# Mutational analysis of a minibinder against an Aureispira HPt domain-containing protein

The target was an HPt domain-containing protein from Aureispira.

Target sequence: MKLILDLTFIKSVCHDDQDFINEVLDTFLIEMPKDIAQMNQAVTDQDVVIIGRMAHKIKSTLQTLGLFELKELALQIEQLAKVVPPDLSILTLSKEFIKHMDGVYPNAKKLIC

Starting minibinder: PRRFRRFRLRHPSIRYQLARVAGRLIRKLEAQARTASGESAKPDAERIERLKAFLRELMDDIYRDEREERERR

In silico complex, binder last:
Amino acid sequence: MKLILDLTFIKSVCHDDQDFINEVLDTFLIEMPKDIAQMNQAVTDQDVVIIGRMAHKIKSTLQTLGLFELKELALQIEQLAKVVPPDLSILTLSKEFIKHMDGVYPNAKKLIC
Amino acid sequence: PRRFRRFRLRHPSIRYQLARVAGRLIRKLEAQARTASGESAKPDAERIERLKAFLRELMDDIYRDEREERERR
Repeated sequence: MKLILDLTFIKSVCHDDQDFINEVLDTFLIEMPKDIAQMNQAVTDQDVVIIGRMAHKIKSTLQTLGLFELKELALQIEQLAKVVPPDLSILTLSKEFIKHMDGVYPNAKKLIC
Repeated sequence: PRRFRRFRLRHPSIRYQLARVAGRLIRKLEAQARTASGESAKPDAERIERLKAFLRELMDDIYRDEREERERR
């Protein structure tokens, strides 16, 4: 699983403004753990609807920051959340996703300069 | 202000916070552009428009999700 951010898109949006990039990364480091905590609570509650909503919302930010393998995993979780009746493998997959996110934050910190 | 802030604090999300960051940069660049003219204004205008497009797409995603969540209730 590739856990290193690809900043190509966000750099193109801001024309390489390092202050903006630093602020985006600071925001990611502060806010993404909160969204992940909500997803983790939904996994504990076995609330497939909320799991899918959180995966969808998180997927958008992962794409913005070039975490494409994690974004594809979030897409799989989102798709599983739509299956009727619920497939409980979504719980296992979501736990793996949440665990992978712990490895992302140190890599984001390294990119702040 | 002491308005009902529960809607903003209920589920703080990275997308809302990134929108705020983008909005601050847009305002900064627009203020700088008011003192520019000629060819020095063109790169700033393109930069501002790319940021506005990013912010617009981000807010459209947020609004669509909130509408869909309301309709599922």

All structures and binding outcomes described here were computed, and none was measured experimentally.

## Trial 1

The starting design, as the first reference, received three mutations: R to I at position 15, R to E at 24 and R to Q at 50. R15 had lain against the target's like-charged K57, R24 had formed a salt bridge with target E23, and R50 had hydrogen-bonded to the backbone of target S12 while touching H15. Computed binding went down sharply, and no reliable pose emerged. Placing glutamate opposite E23 may have caused repulsion, although the mutations could not be separated.

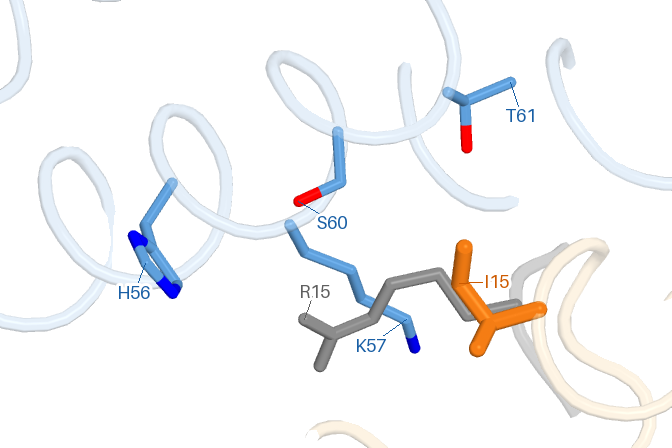
R to I at position 15, with the old side chain in gray, the new one in orange and target H56, K57, S60 and T61 in blue. Dashes in these pictures mark polar contacts in a single prediction; the text counts only contacts that most of the models share.

## Trial 2

The mutations were S to Y at position 13, I to Y at 14 and Q to A at 17. S13 had grazed target D35, and Q17 had rested on target E31. I14 had packed against target F28, E31, M32 and T61, its backbone hydrogen-bonding to D35. The set was predicted to be strongly deleterious, leaving the binder's placement uncertain. Adjacent tyrosines were perhaps too bulky for the start of the second helix.

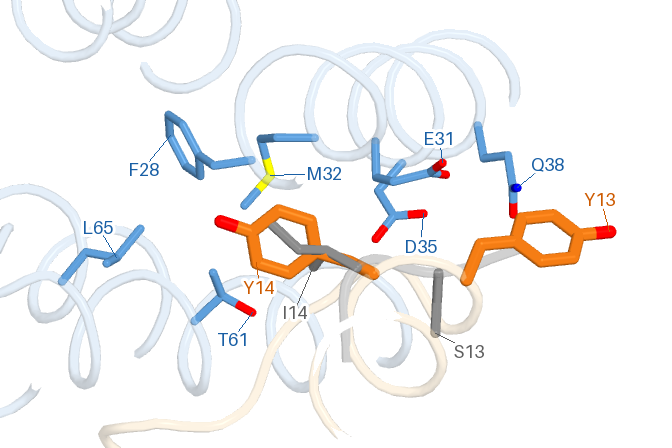
I to Y at position 14 and S to Y at 13, near target F28, E31, M32 and D35.

## Trial 3

The single mutation was R to D at position 50, in the third helix, where arginine had contacted target S12 and H15. The variant came out ahead in the prediction and became the reference. D50 hydrogen-bonded to target H15, suggesting that a short carboxylate suited the histidine better than a long, positive side chain.

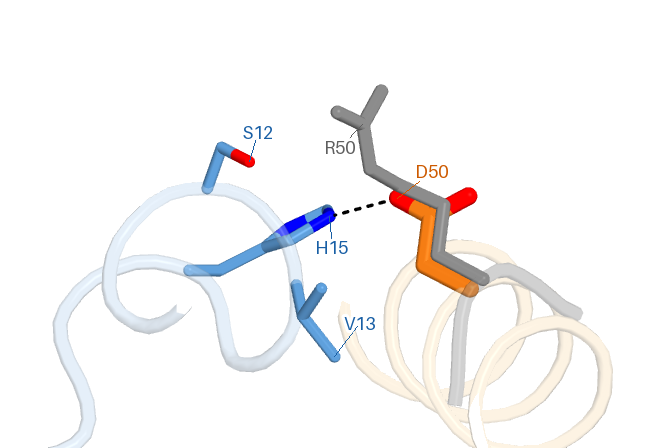
R to D at position 50, with target S12, V13 and H15.

## Trial 4

The mutation Q to I at position 17 replaced a polar residue of the second helix that had lain on target E31. By the model, the variant was much less likely to bind. The binder adopted a different pose, with I17 against target S60 and T61. The added hydrophobic surface may have favored a competing arrangement in this background.

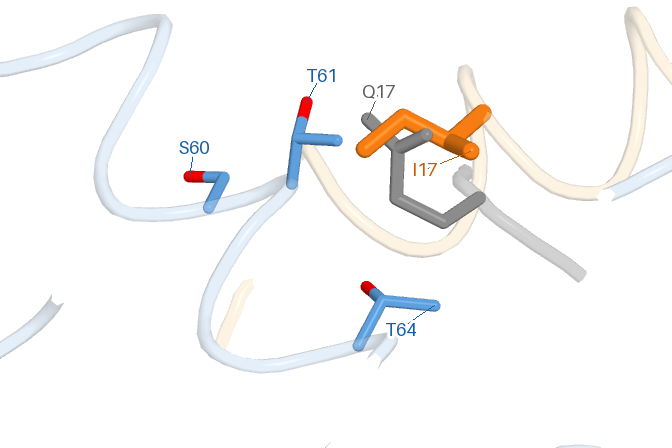
Q to I at position 17, with target S60, T61 and T64.

## Trial 5

The second helix received I to A at position 14, L to M at 18 and A to S at 22. I14 had occupied the patch around target F28 and M32, L18 had packed on target V24 and T27, and A22 had brushed target F20. The combination was predicted to be neutral and was not retained. A14 kept the backbone bond to target D35 and contact with T61, M18 reached target V24, T61 and T64, and S22 met F20. Binder D61 also gained a hydrogen bond to target H56. Losses and gains may have offset each other.

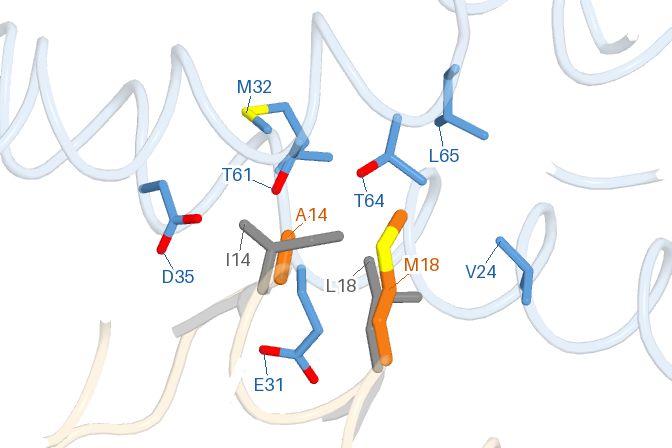
I to A at position 14 and L to M at 18, with target V24, E31, D35, T61 and T64.

## Trial 6

The mutation L to F at position 51 enlarged a third-helix residue packed against target C14 and F20. Computed binding fell steeply, and the model found no dependable pose. The site probably lacked room for a rigid aromatic ring.

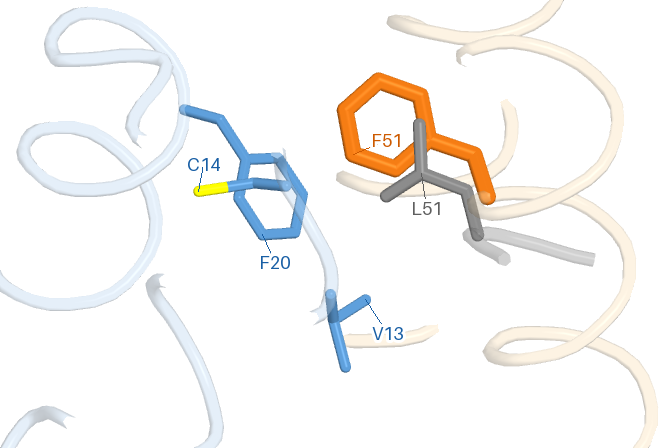
L to F at position 51, with target V13, C14 and F20.

## Trial 7

The mutation R to P at position 24 replaced the salt-bridge partner of target E23. The variant came out far behind in the prediction, without a trustworthy pose. Proline both removed the positive charge and tends to disrupt helices, so either effect could have been responsible.

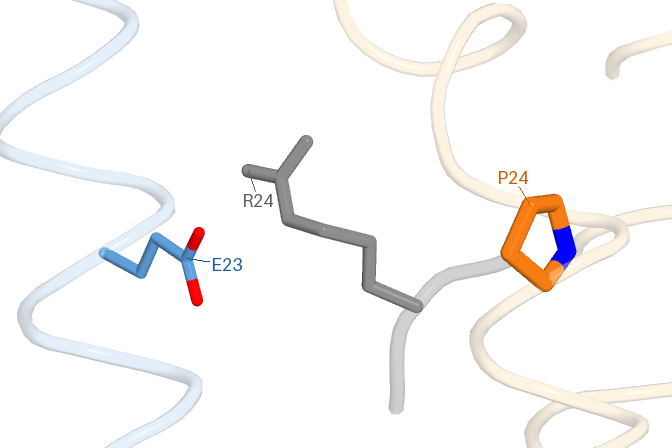
R to P at position 24, beside target E23.

## Trial 8

The mutations were S to G at position 13, L to I at 18 and V to K at 21. S13 had grazed target D35, L18 had rested on target V24 and T27, and V21 had packed against target F20 and E23. Computed binding went up, and this variant became the reference.

G13 still only skimmed D35, I18 packed on V24, and K21 made light contact with F20, E23 and T27, while binder A22 settled against F20. Lysine may have complemented the acidic E23, and glycine may have eased the turn into the helix, but neither was tested alone.

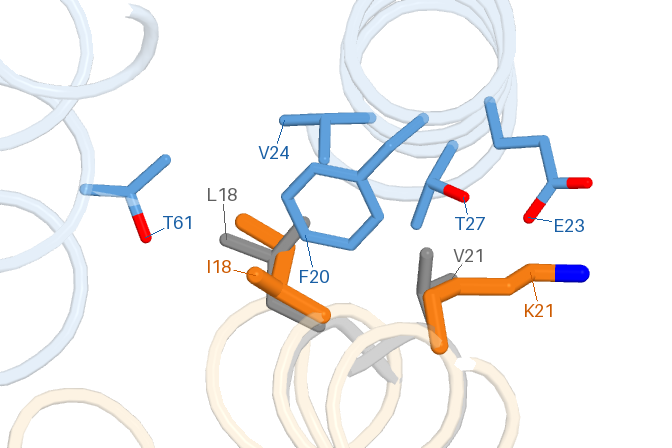
V to K at position 21 and L to I at 18, with target F20, E23, V24 and T27.

## Trial 9

This trial combined R to K at position 10, I to A at 14 and E to Q at 30. R10 and E30 had made no persistent target contact, whereas I14 had touched target T27, F28, E31, M32 and T61 and bonded through its backbone to D35. The set was predicted to be beneficial and was carried forward as the reference.

K10 and Q30 stayed off the interface, and A14 retained E31, T61 and the D35 bond. Binder R15 gained a backbone hydrogen bond with target T61, I18 reached target T27, and D50 packed on target V13. The smaller alanine may have let the helix sit closer, although its contribution was not isolated.

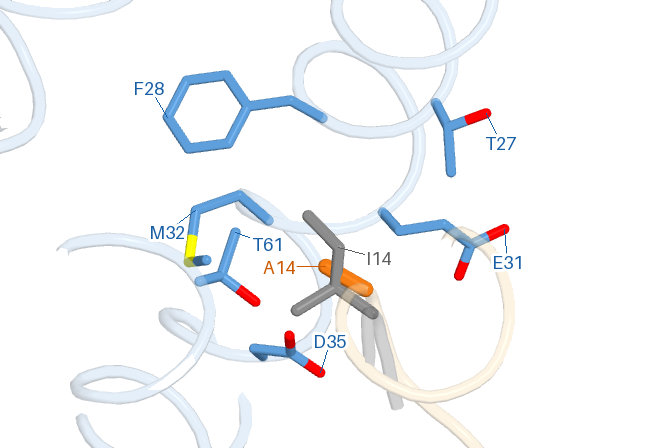
I to A at position 14, with target T27, F28, E31, M32, D35 and T61.

## Trial 10

The mutation R to A at position 34 shortened a second-helix residue with no lasting target contact. Computed binding was essentially unchanged, and the reference stood. Alanine made no lasting contact either, consistent with a position outside the interface.

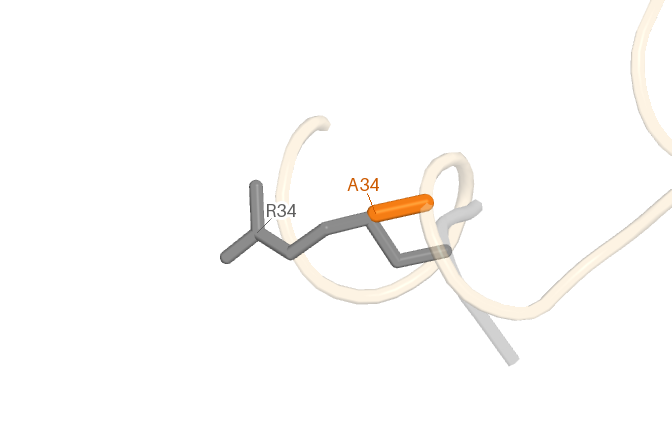
R to A at position 34, with no target residue close enough to draw.

## Trial 11

The mutation I to A at position 18 trimmed the side chain lying on target V24 and T27. The model judged binding far less likely. The pose changed, bringing A18 against target F20 and E23. Since leucine, methionine and isoleucine had all reached V24, a sizeable hydrophobic group was probably needed to hold the helix in place.

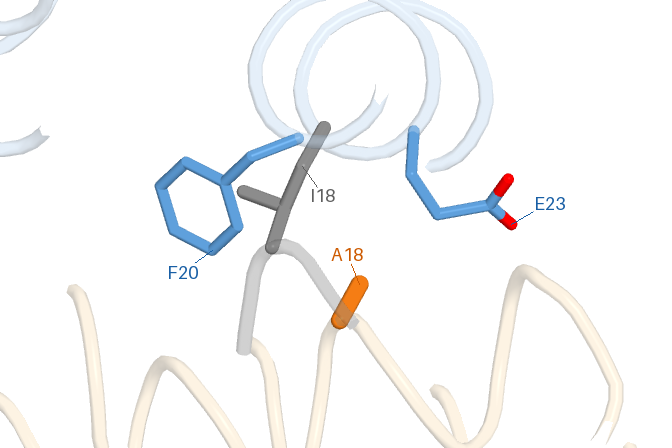
I to A at position 18, with target F20 and E23.

## Trial 12

The mutations were F to L at position 7, in the first helix, and E to R at 71 and R to Q at 73, near the C-terminus. None of the original residues had consistently touched the target. The variant came out level in the prediction and was set aside. The replacements also made no stable contact, which probably explained the indifference.

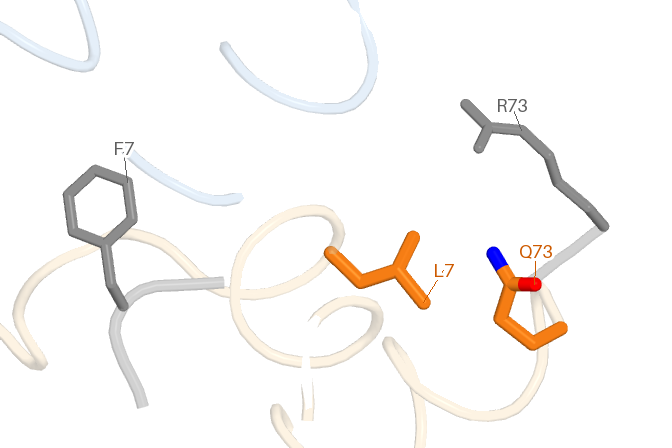
F to L at position 7 and R to Q at 73, with no target residue close enough to draw.

## Trial 13

Here the mutations were G to F at position 13, K to I at 21 and F to L at 54. G13 had skimmed target E31 and D35, and K21 had brushed target F20, E23 and T27. F54 had packed among target F9, I10, V13 and T64. Computed binding dropped heavily, and no pose was reliable. Leucine may have underfilled that hydrophobic patch, but the bulk at 13 or the lost charge at 21 could also have been responsible.

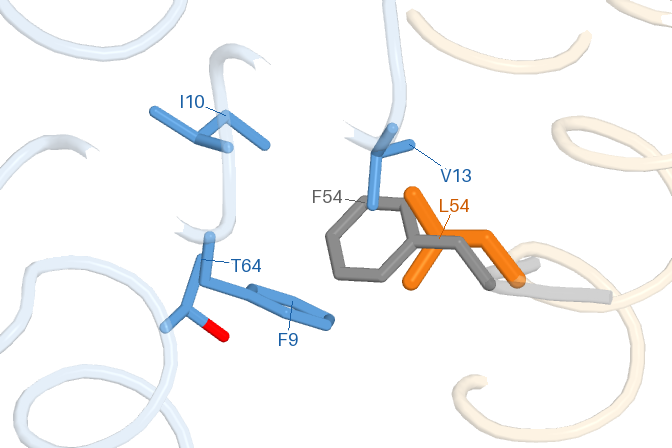
F to L at position 54, with target F9, I10, V13 and T64.

## Trial 14

The mutations were F to L at position 7, Q to I at 17 and G to Q at 23. Only Q17 had steadily touched the target, at E31. The predicted effect was neutral, so the reference was kept. I17 packed on target T27 and E31, while binder R15 lost its backbone bond with target T61. The contrast with trial 4 suggested that tolerance of isoleucine depended on the surrounding sequence.

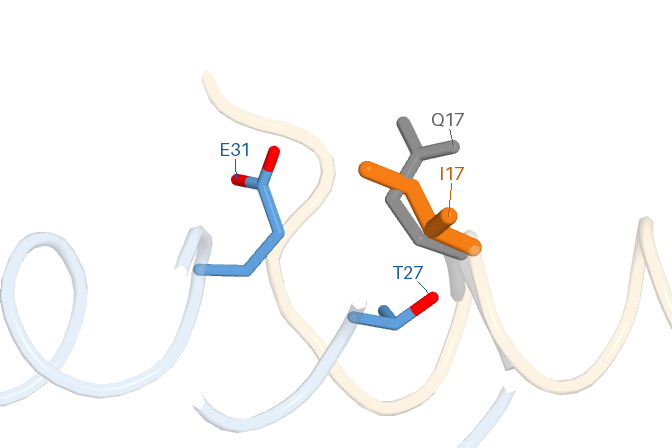
Q to I at position 17, with target T27 and E31.

## Trial 15

This variant carried G to A at position 13, E to K at 46 and D to I at 61. G13 had grazed target E31 and D35, E46 had grazed target H15, and D61 had hydrogen-bonded to target H56. It finished well behind in the prediction. In the altered pose, A13 and K46 had no stable contacts, and I61 lay on target T27 and E31. Exchanging a polar partner of H56 for a hydrophobic residue was one plausible cause.

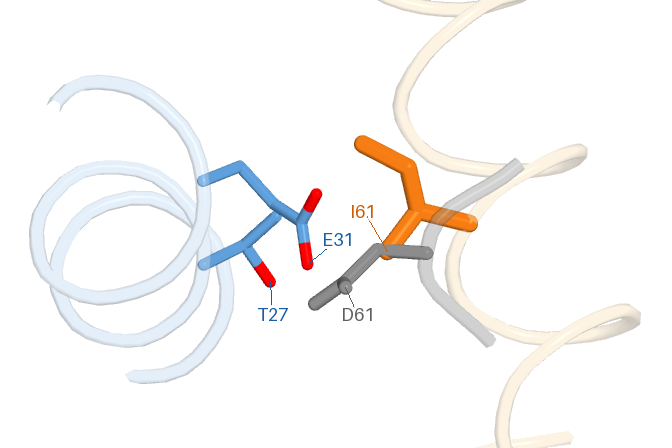
D to I at position 61, with target T27 and E31.

## Trial 16

The mutation G to Y at position 13 enlarged the loop residue lying lightly against target E31 and D35. It was predicted to be severely deleterious. The pose shifted, and Y13 made no persistent contact. Together with the aromatic variants in trials 2 and 13, this suggested that the loop accommodated bulk poorly.

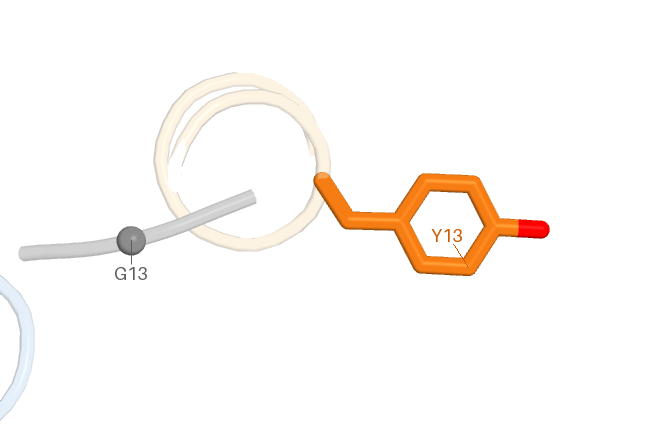
G to Y at position 13, with no target residue close enough to draw.

## The final design and the target's preferences

The best design was that of trial 9, which combined the mutations of trials 3, 8 and 9. It came out far ahead of the start in the prediction, with a confidently modelled interface.

Final minibinder: PRRFRRFRLKHPGARYQIARKAGRLIRKLQAQARTASGESAKPDAERIEDLKAFLRELMDDIYRDEREERERR

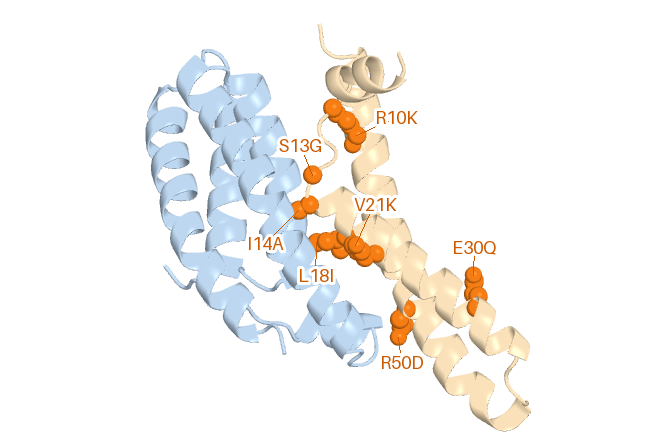
The final complex, with the target in pale blue, the binder in pale orange and side chains that differ from the start as orange spheres.

The predictions favored hydrophobic side chains of suitable size along the binder's second and third helices. Position 18 needed more than alanine against target V24 and T27, and position 51 preferred leucine to phenylalanine against target V13, C14 and F20. Binder A22 and L25 also covered F20, and F54 occupied the patch around target F9 and I10, although their importance was not tested individually. Alanine sufficed at position 14, whose backbone bonded to target D35.

Among polar contacts, the clearest predicted preference was for aspartate over arginine at position 50, facing target H15. The favored design also paired binder D61 and D65 with target H56, binder R47 with target D17, and binder E69 with target K57.

The predictions argued against bulk at position 13, proline at 24 and, less certainly, glutamate at 24 or isoleucine at 61. Isoleucine at 17 brought no predicted gain and in one background disrupted the pose, while mutations confined to noncontacting positions made little difference.